Design review of a nanobody against a Carnobacterium DUF2969 protein

The target was a DUF2969 domain-containing protein from Carnobacterium, possibly a single domain of it.

Target sequence: MSKGNKKIQVEVKETPNNREGFVELELYVNDEKIGQLQQEEGQTVTVKTNSGTESKVRTVDEGINKLIMDYNLYQM

Starting nanobody sequence: DVQLVESGGGLVQPGGSLRLSCAASGFTSNIITMGWFRQAPGKEREFIGAIDWSGGSTWYAYSEKGRFTISRDNSKNTLYLQMNSLRPEDTAVYYCAAVEFNLRTLILENYWGQGTLVTVSS

Predicted complex (target, then binder):
Amino acid sequence: MSKGNKKIQVEVKETPNNREGFVELELYVNDEKIGQLQQEEGQTVTVKTNSGTESKVRTVDEGINKLIMDYNLYQM
Amino acid sequence: DVQLVESGGGLVQPGGSLRLSCAASGFTSNIITMGWFRQAPGKEREFIGAIDWSGGSTWYAYSEKGRFTISRDNSKNTLYLQMNSLRPEDTAVYYCAAVEFNLRTLILENYWGQGTLVTVSS
């Protein structure tokens, strides 16, 4: 049976830099930051991983998935 | 339930090639990554490479540059590992892994197969 791995809760937190027209989110696992993203209204999403990579994606959901993929690579 | 089953392992001579398969069942739309790992006797598990399941992009551990290729069959939920120019040090149990992440609940979960043995020997 391939199942039996633990479930890990990811937390998404807004930073103090959040304002009208600008979103900045940080992602955490077990109180450790695993990356962040930001988006100016009408623009693409900038993603910064813990590995130091910056990239652009189209949506916040894509950004979150990218941060999760990067985190999981270093934890597997 | 997500289940992963590796196949295609066996005995192969040095310099030979082998293709491993990982059949996945029980997938939800929340699977975002699949990949391959291996563990040789007495050693820690080693990352080989992975594929972004939605976008199809692949990446590899540097040590596997040029010999191994990861691919998938979109119609069958099957991940492949093509191994070329095999050496005795490639002898290991090869594992398939998958990552599930639900954007609504923010729950991350990893799945592992049972492994398939590859032996490279004269």

The site on the target comprised an N-terminal stretch around Lys7 to Val12 and a largely helical face from Asp61 to Met76. The nanobody's CDR3 paired with the first through backbone hydrogen bonds, while all three CDRs and some framework residues rested against the second. All structures and shifts in binding described here were computed rather than measured.

The first mutant carried Thr33Leu in CDR1, where threonine only grazed the target's Met69. Following this change, predicted binding to the target was enhanced. Leucine reached target residues Asn72, Leu73 and Met76, and covering this mostly nonpolar patch probably outweighed the loss of contacts made by the binder's Phe47 and Asn110. This mutant became the working design.

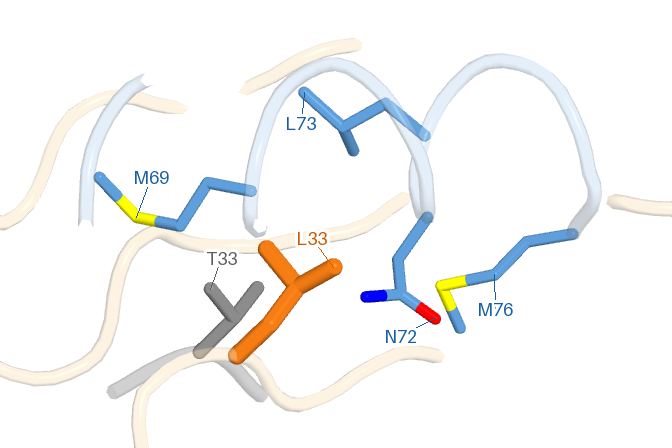
Thr33Leu beside target Met69, Asn72, Leu73 and Met76, with the old side chain in gray, the new one in orange and target residues in blue. Only one of the repeated predictions is pictured each time, with dashes for its possible hydrogen bonds; the text goes by what most predictions agree on, which may be fewer bonds.

Leu103Lys replaced a CDR3 leucine that lay against target Asp61, Ile64 and Asn65. This binder was expected to bind less avidly than the working design. Lysine found no lasting partner, despite the nearby aspartate, which suggested that nonpolar packing mattered more here than a complementary charge. Leucine was retained.

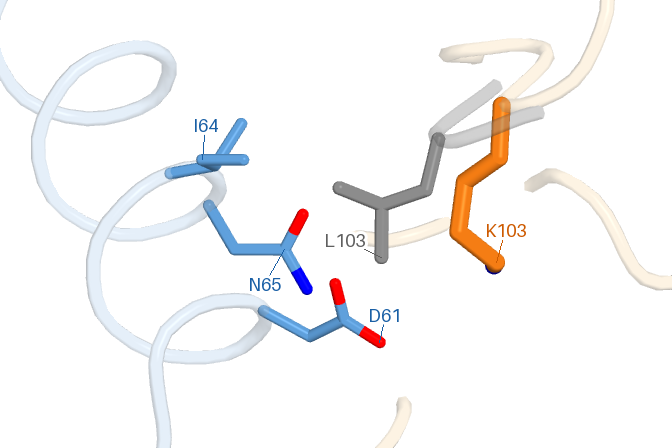
Leu103Lys beside target Asp61, Ile64 and Asn65.

Asp52Trp altered a CDR2 residue in contact with target Met69. Modeling suggested that the binder lost affinity upon this change. Tryptophan touched both Met69 and Leu73 of the target, but the binder's Leu33 came away from Leu73. The ring may have disturbed existing packing, and it was not kept.

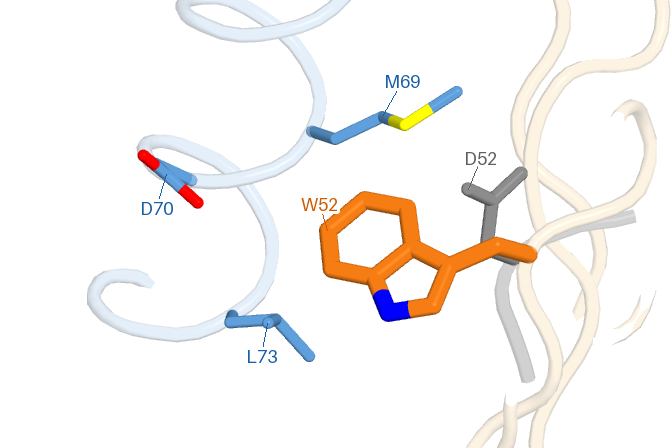
Asp52Trp near target Met69, Asp70 and Leu73.

Asp52Phe put a smaller aromatic ring in place of the same aspartate beside target Met69. Following this change, predicted binding was greatly reduced. Phenylalanine still touched Met69, while the binder's Ile32 no longer did. Size alone could not explain the result, since tryptophan had cost less; the loop may prefer aspartate's polarity. The aspartate stayed.

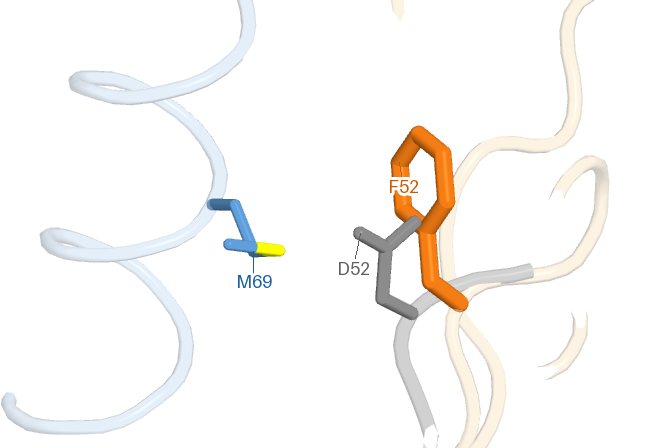
Asp52Phe next to target Met69.

Leu103Tyr returned to the leucine resting on target Asp61, Ile64 and Asn65. The mutant was expected to bind far less avidly than the working design. Tyrosine exchanged that packing for a hydrogen bond to Asn65, and the binder's Ile32 and Leu106 lost target Met69 and Val12, respectively. The ring probably fitted poorly, and the change was dropped.

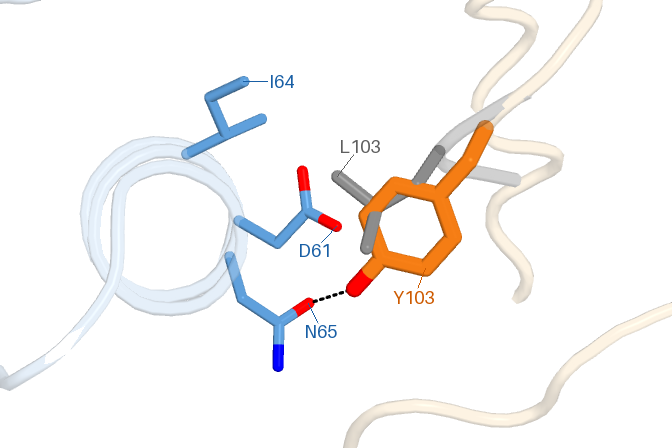
Leu103Tyr with target Asp61, Ile64 and Asn65.

Asp52Val + Leu106Ile changed the aspartate beside target Met69 and a CDR3 leucine that touched target Val10 and Val12 while pairing with the Val10 backbone. Modeling suggested a large loss of affinity. No reliable bound arrangement emerged, so contacts could not explain the loss or assign it to either change. Neither was kept.

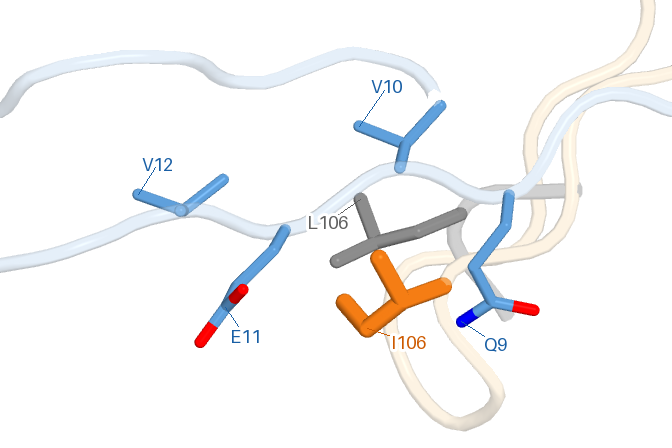
Leu106Ile with target Gln9, Val10, Glu11 and Val12.

Asn110Lys replaced a CDR3 residue that only brushed target Gly4, Asn5, Lys6 and Asn72. Following this change, predicted binding was essentially unaltered. Lysine was similarly loose, skimming target Gly4, Asn5, Asn72 and Gln75, so a positive charge by itself appeared to add little. The working design stayed as it was.

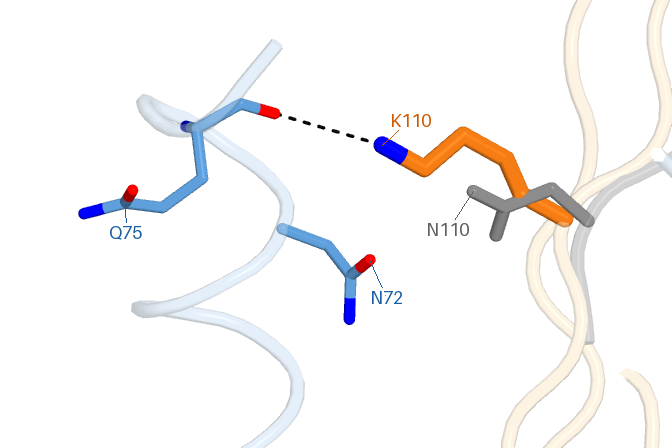
Asn110Lys near target Asn72 and Gln75.

Leu108Phe + Asn110Arg changed that loosely placed asparagine together with a CDR3 leucine that touched target Tyr71 and paired with the backbone of target Ile8. This binder was expected to bind more avidly than the working design. Phenylalanine preserved the backbone bond and nestled among target Ile8, Val10, Ile68, Tyr71 and Asn72, while arginine hydrogen-bonded to Asn72. Neighboring CDR3 residues also gained contacts with target Lys6 and Gln9. The ring plausibly filled the space between the two parts of the site, although this mutant could not separate its contribution from arginine's. Both changes joined Leu33 in the working design.

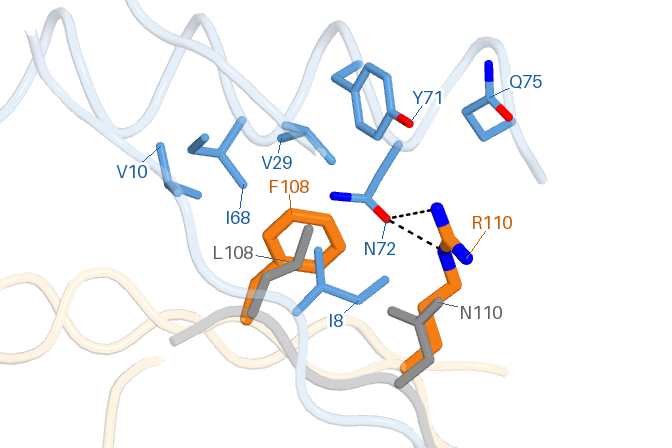
Leu108Phe + Asn110Arg among target Ile8, Val10, Val29, Ile68, Tyr71, Asn72 and Gln75.

Leu33Val + Ile107Met altered the leucine now covering target Met69, Asn72, Leu73 and Met76, and a CDR3 isoleucine lying on target Lys7 and Gln9. Modeling suggested that the binder lost affinity. Methionine kept both partners, whereas valine reached only Met69. Shortening residue 33 was the likelier cause, though it was not tested alone, and the pair was set aside.

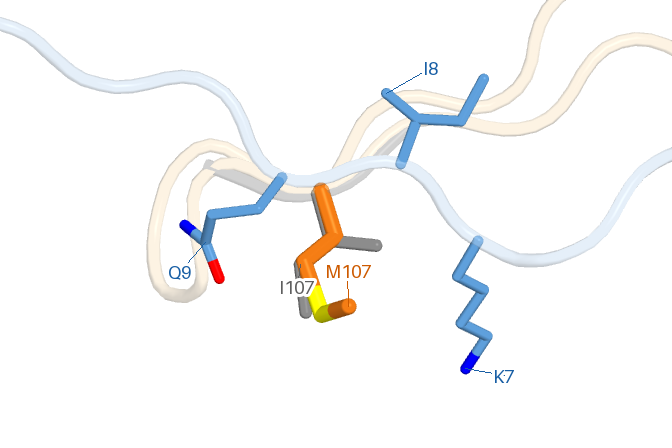
Ile107Met alongside target Lys7, Ile8 and Gln9.

Leu106Asp replaced the leucine that covered target Val10 and Val12 and bonded through its backbone to Gln9 and Val10. Following this change, predicted binding was reduced. The hydrogen bonds survived, but the Val12 contact did not. A short, charged side chain probably suited these valines poorly, and leucine stayed.

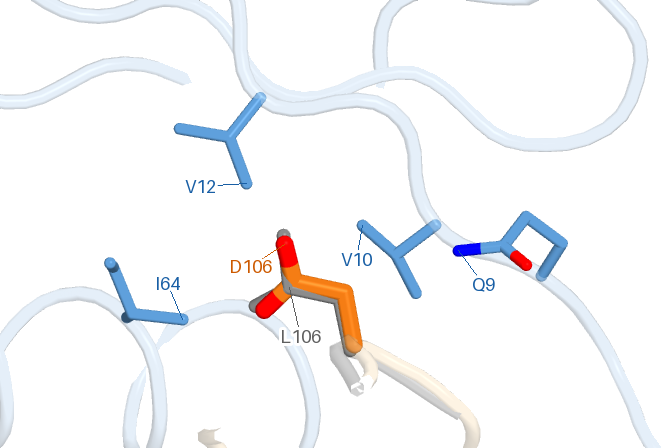
Leu106Asp beside target Gln9, Val10, Val12 and Ile64.

Ser54Arg + Phe108Leu changed a CDR2 serine with no stable target contact and the phenylalanine seated among target Ile8, Val10, Ile68, Tyr71 and Asn72. The mutant was expected to bind less avidly than the working design. Arginine merely grazed target Asn65, and leucine fell short of Ile68. This was consistent with a benefit from the ring, although Arg54 may have carried its own cost. Neither change was adopted.

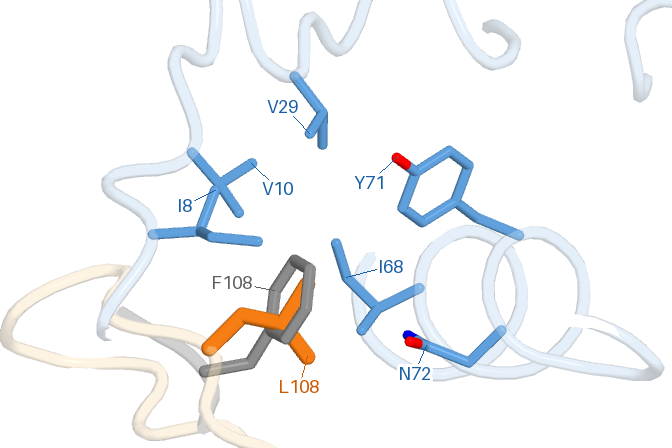
Phe108Leu among target Ile8, Val10, Val29, Ile68, Tyr71 and Asn72.

Leu106Gly + Arg110Val removed the side chain on target Val10 and Val12 and replaced the arginine bonded to target Asn72. Modeling suggested that affinity fell. Glycine kept only the backbone bonds, and valine traded the Asn72 bond for a backbone bond to target Asn5. Lost packing, a more flexible loop or the missing arginine could each have contributed. The working design was unchanged.

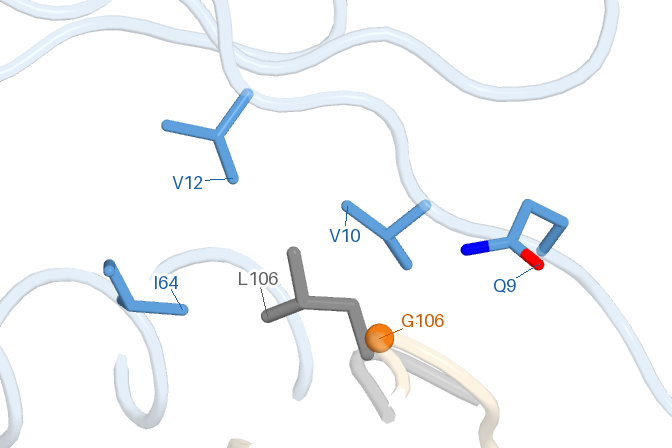
Leu106Gly near target Gln9, Val10, Val12 and Ile64.

Asp52Thr + Leu103Phe altered the aspartate on target Met69 and the leucine on target Asp61, Ile64 and Asn65. Following these changes, predicted binding was sharply reduced. Both new residues kept the same partners, but the binder's Leu106 lost target Val12 and its Glu109 lost target Lys6. The ring may have displaced CDR3, though the contacts hardly explained so large a drop. The pair was discarded.

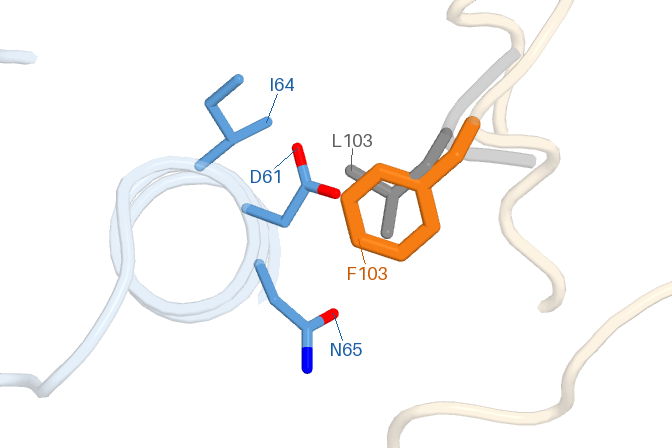
Leu103Phe beside target Asp61, Ile64 and Asn65.

Leu33Val + Leu103Trp changed the leucines at either end of the helical face, one on target Met69, Asn72, Leu73 and Met76, the other on Asp61, Ile64 and Asn65. This binder was expected to bind far less avidly than the working design. Valine held only Met69 and Leu73. Tryptophan kept leucine's partners, yet the binder's Leu106 lost target Val12, as with the other rings at position 103, again hinting at crowding. Both leucines stayed.

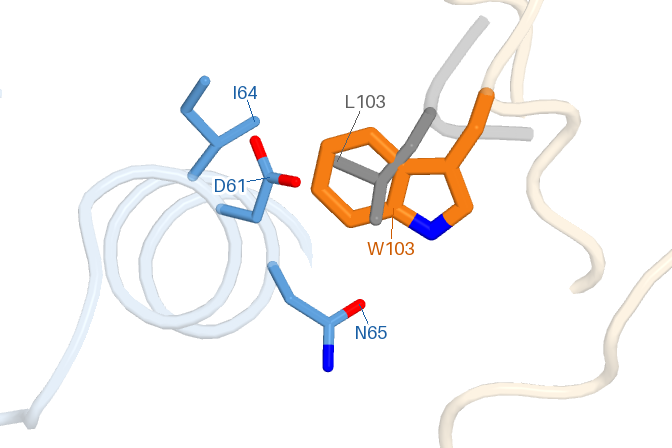
Leu103Trp with target Asp61, Ile64 and Asn65.

Ala50Arg enlarged a CDR2 residue that lightly touched target Leu73. Modeling suggested that the binder lost affinity upon this change. Arginine lay against Leu73 and some contacts formed elsewhere, but the binder's Trp59 lost target Met69 and its Glu109 lost target Lys6. A bulky charge beside a nonpolar patch probably cost more than the new contacts returned, and alanine was retained.

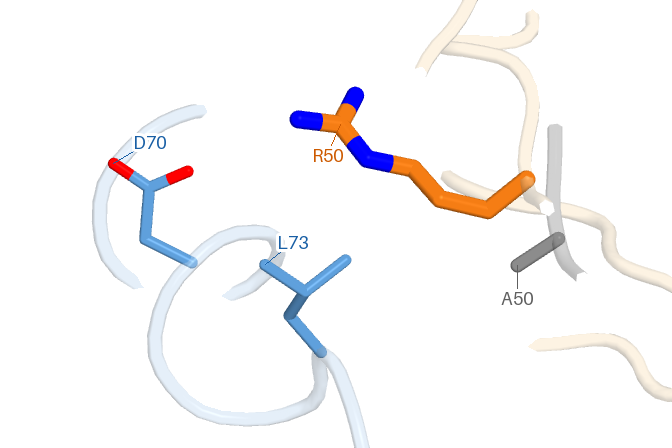
Ala50Arg near target Asp70 and Leu73.

Asp52Val + Arg110Leu replaced the aspartate touching target Met69 and the arginine bonded to target Asn72. Following these changes, predicted binding was reduced. Valine stayed on Met69, while leucine gave up the Asn72 bond, touched target Met76 and bonded through its backbone to target Asn5. The loss of either polar residue could have been responsible, and neither change was kept.

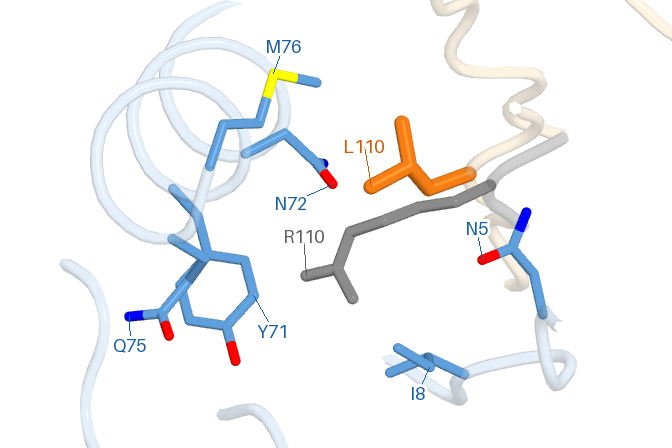
Arg110Leu among target Asn5, Ile8, Tyr71, Asn72, Gln75 and Met76.

Phe108Leu + Glu109Thr changed the ring between target Ile8, Val10 and the helix, along with a glutamate that lay along target Asn5, Lys6 and Lys7 and formed a salt bridge with Lys7. The mutant was expected to bind less avidly than the working design. Leucine missed target Val10 and Ile68, and threonine touched only Asn5. Thinner packing and the lost salt bridge were both plausible causes, and the pair was dropped.

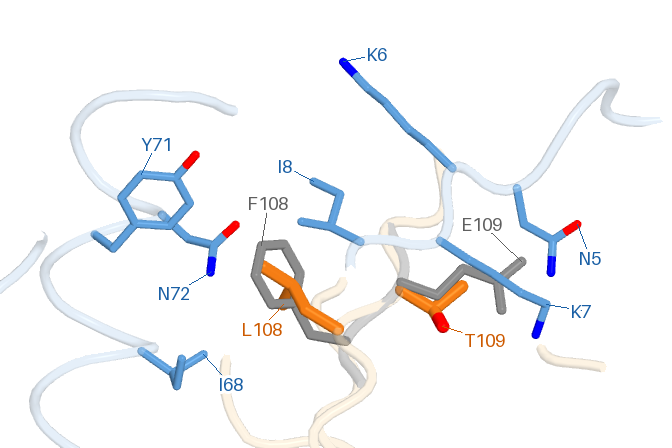
Phe108Leu + Glu109Thr with target Asn5, Lys6, Lys7, Ile8, Ile68, Tyr71 and Asn72.

Asp52Leu + Leu103Thr replaced the aspartate beside target Met69 and the leucine against target Asp61, Ile64 and Asn65. Modeling suggested a steep loss of affinity. The new leucine still met Met69, but threonine only skimmed Asn65. It was probably too short for this patch, though the change at position 52 may have shared the blame. Neither was carried forward.

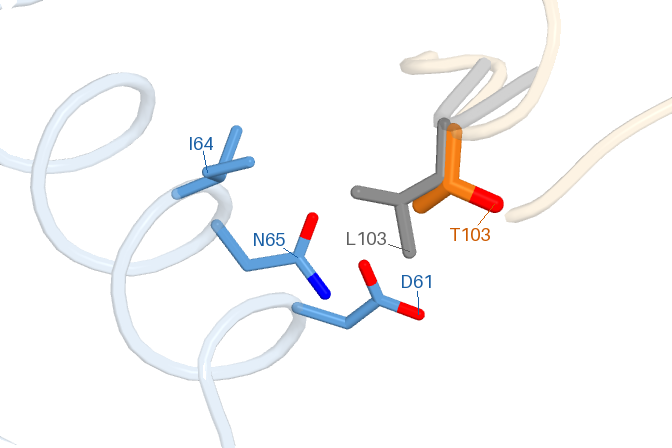
Leu103Thr near target Asp61, Ile64 and Asn65.

The best design overall carried Thr33Leu + Leu108Phe + Asn110Arg. It was predicted to bind far better than the starting nanobody, and its interface was modeled with confidence.

Final sequence: DVQLVESGGGLVQPGGSLRLSCAASGFTSNIILMGWFRQAPGKEREFIGAIDWSGGSTWYAYSEKGRFTISRDNSKNTLYLQMNSLRPEDTAVYYCAAVEFNLRTLIFERYWGQGTLVTVSS

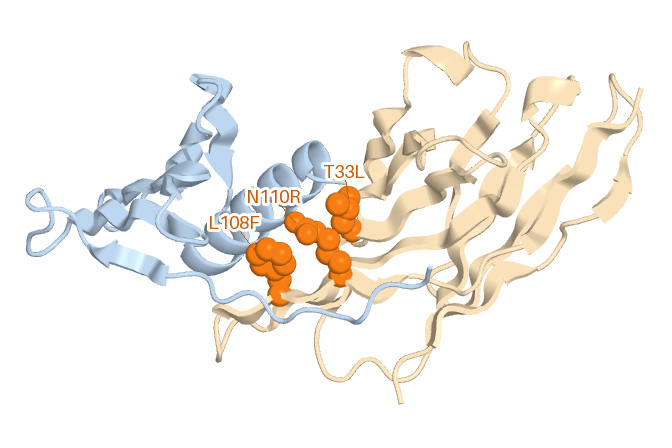
The whole final complex, with the target in pale blue, the binder in pale orange and the side chains that differ from the start as orange spheres.

The predictions favored a binder whose CDR3 backbone paired with target Ile8 to Val10 while well-fitted nonpolar side chains covered both parts of the site. On the binder, that meant a leucine at 33 long enough to reach target Leu73 and Met76, a leucine at 103 against target Ile64, a leucine at 106 over target Val10 and Val12, and a phenylalanine at 108 spanning target Ile8 and Ile68. Around these, they favored the binder's Asp52, for reasons the contacts left unclear, Glu109 opposite target Lys7, and Arg110 bonded to target Asn72. The support for Phe108, Glu109 and Arg110 came only from paired changes.

The predictions disfavored new charges at binder positions 50, 103 and 106 and aromatic rings at 52 and 103. Mutants that shortened the side chain at 33, 103, 106 or 108 also fared worse, mostly in combination with another change. Added contacts were not enough in themselves, and the preferred side chains appeared to be those that matched both the space and the polarity of the surface they faced.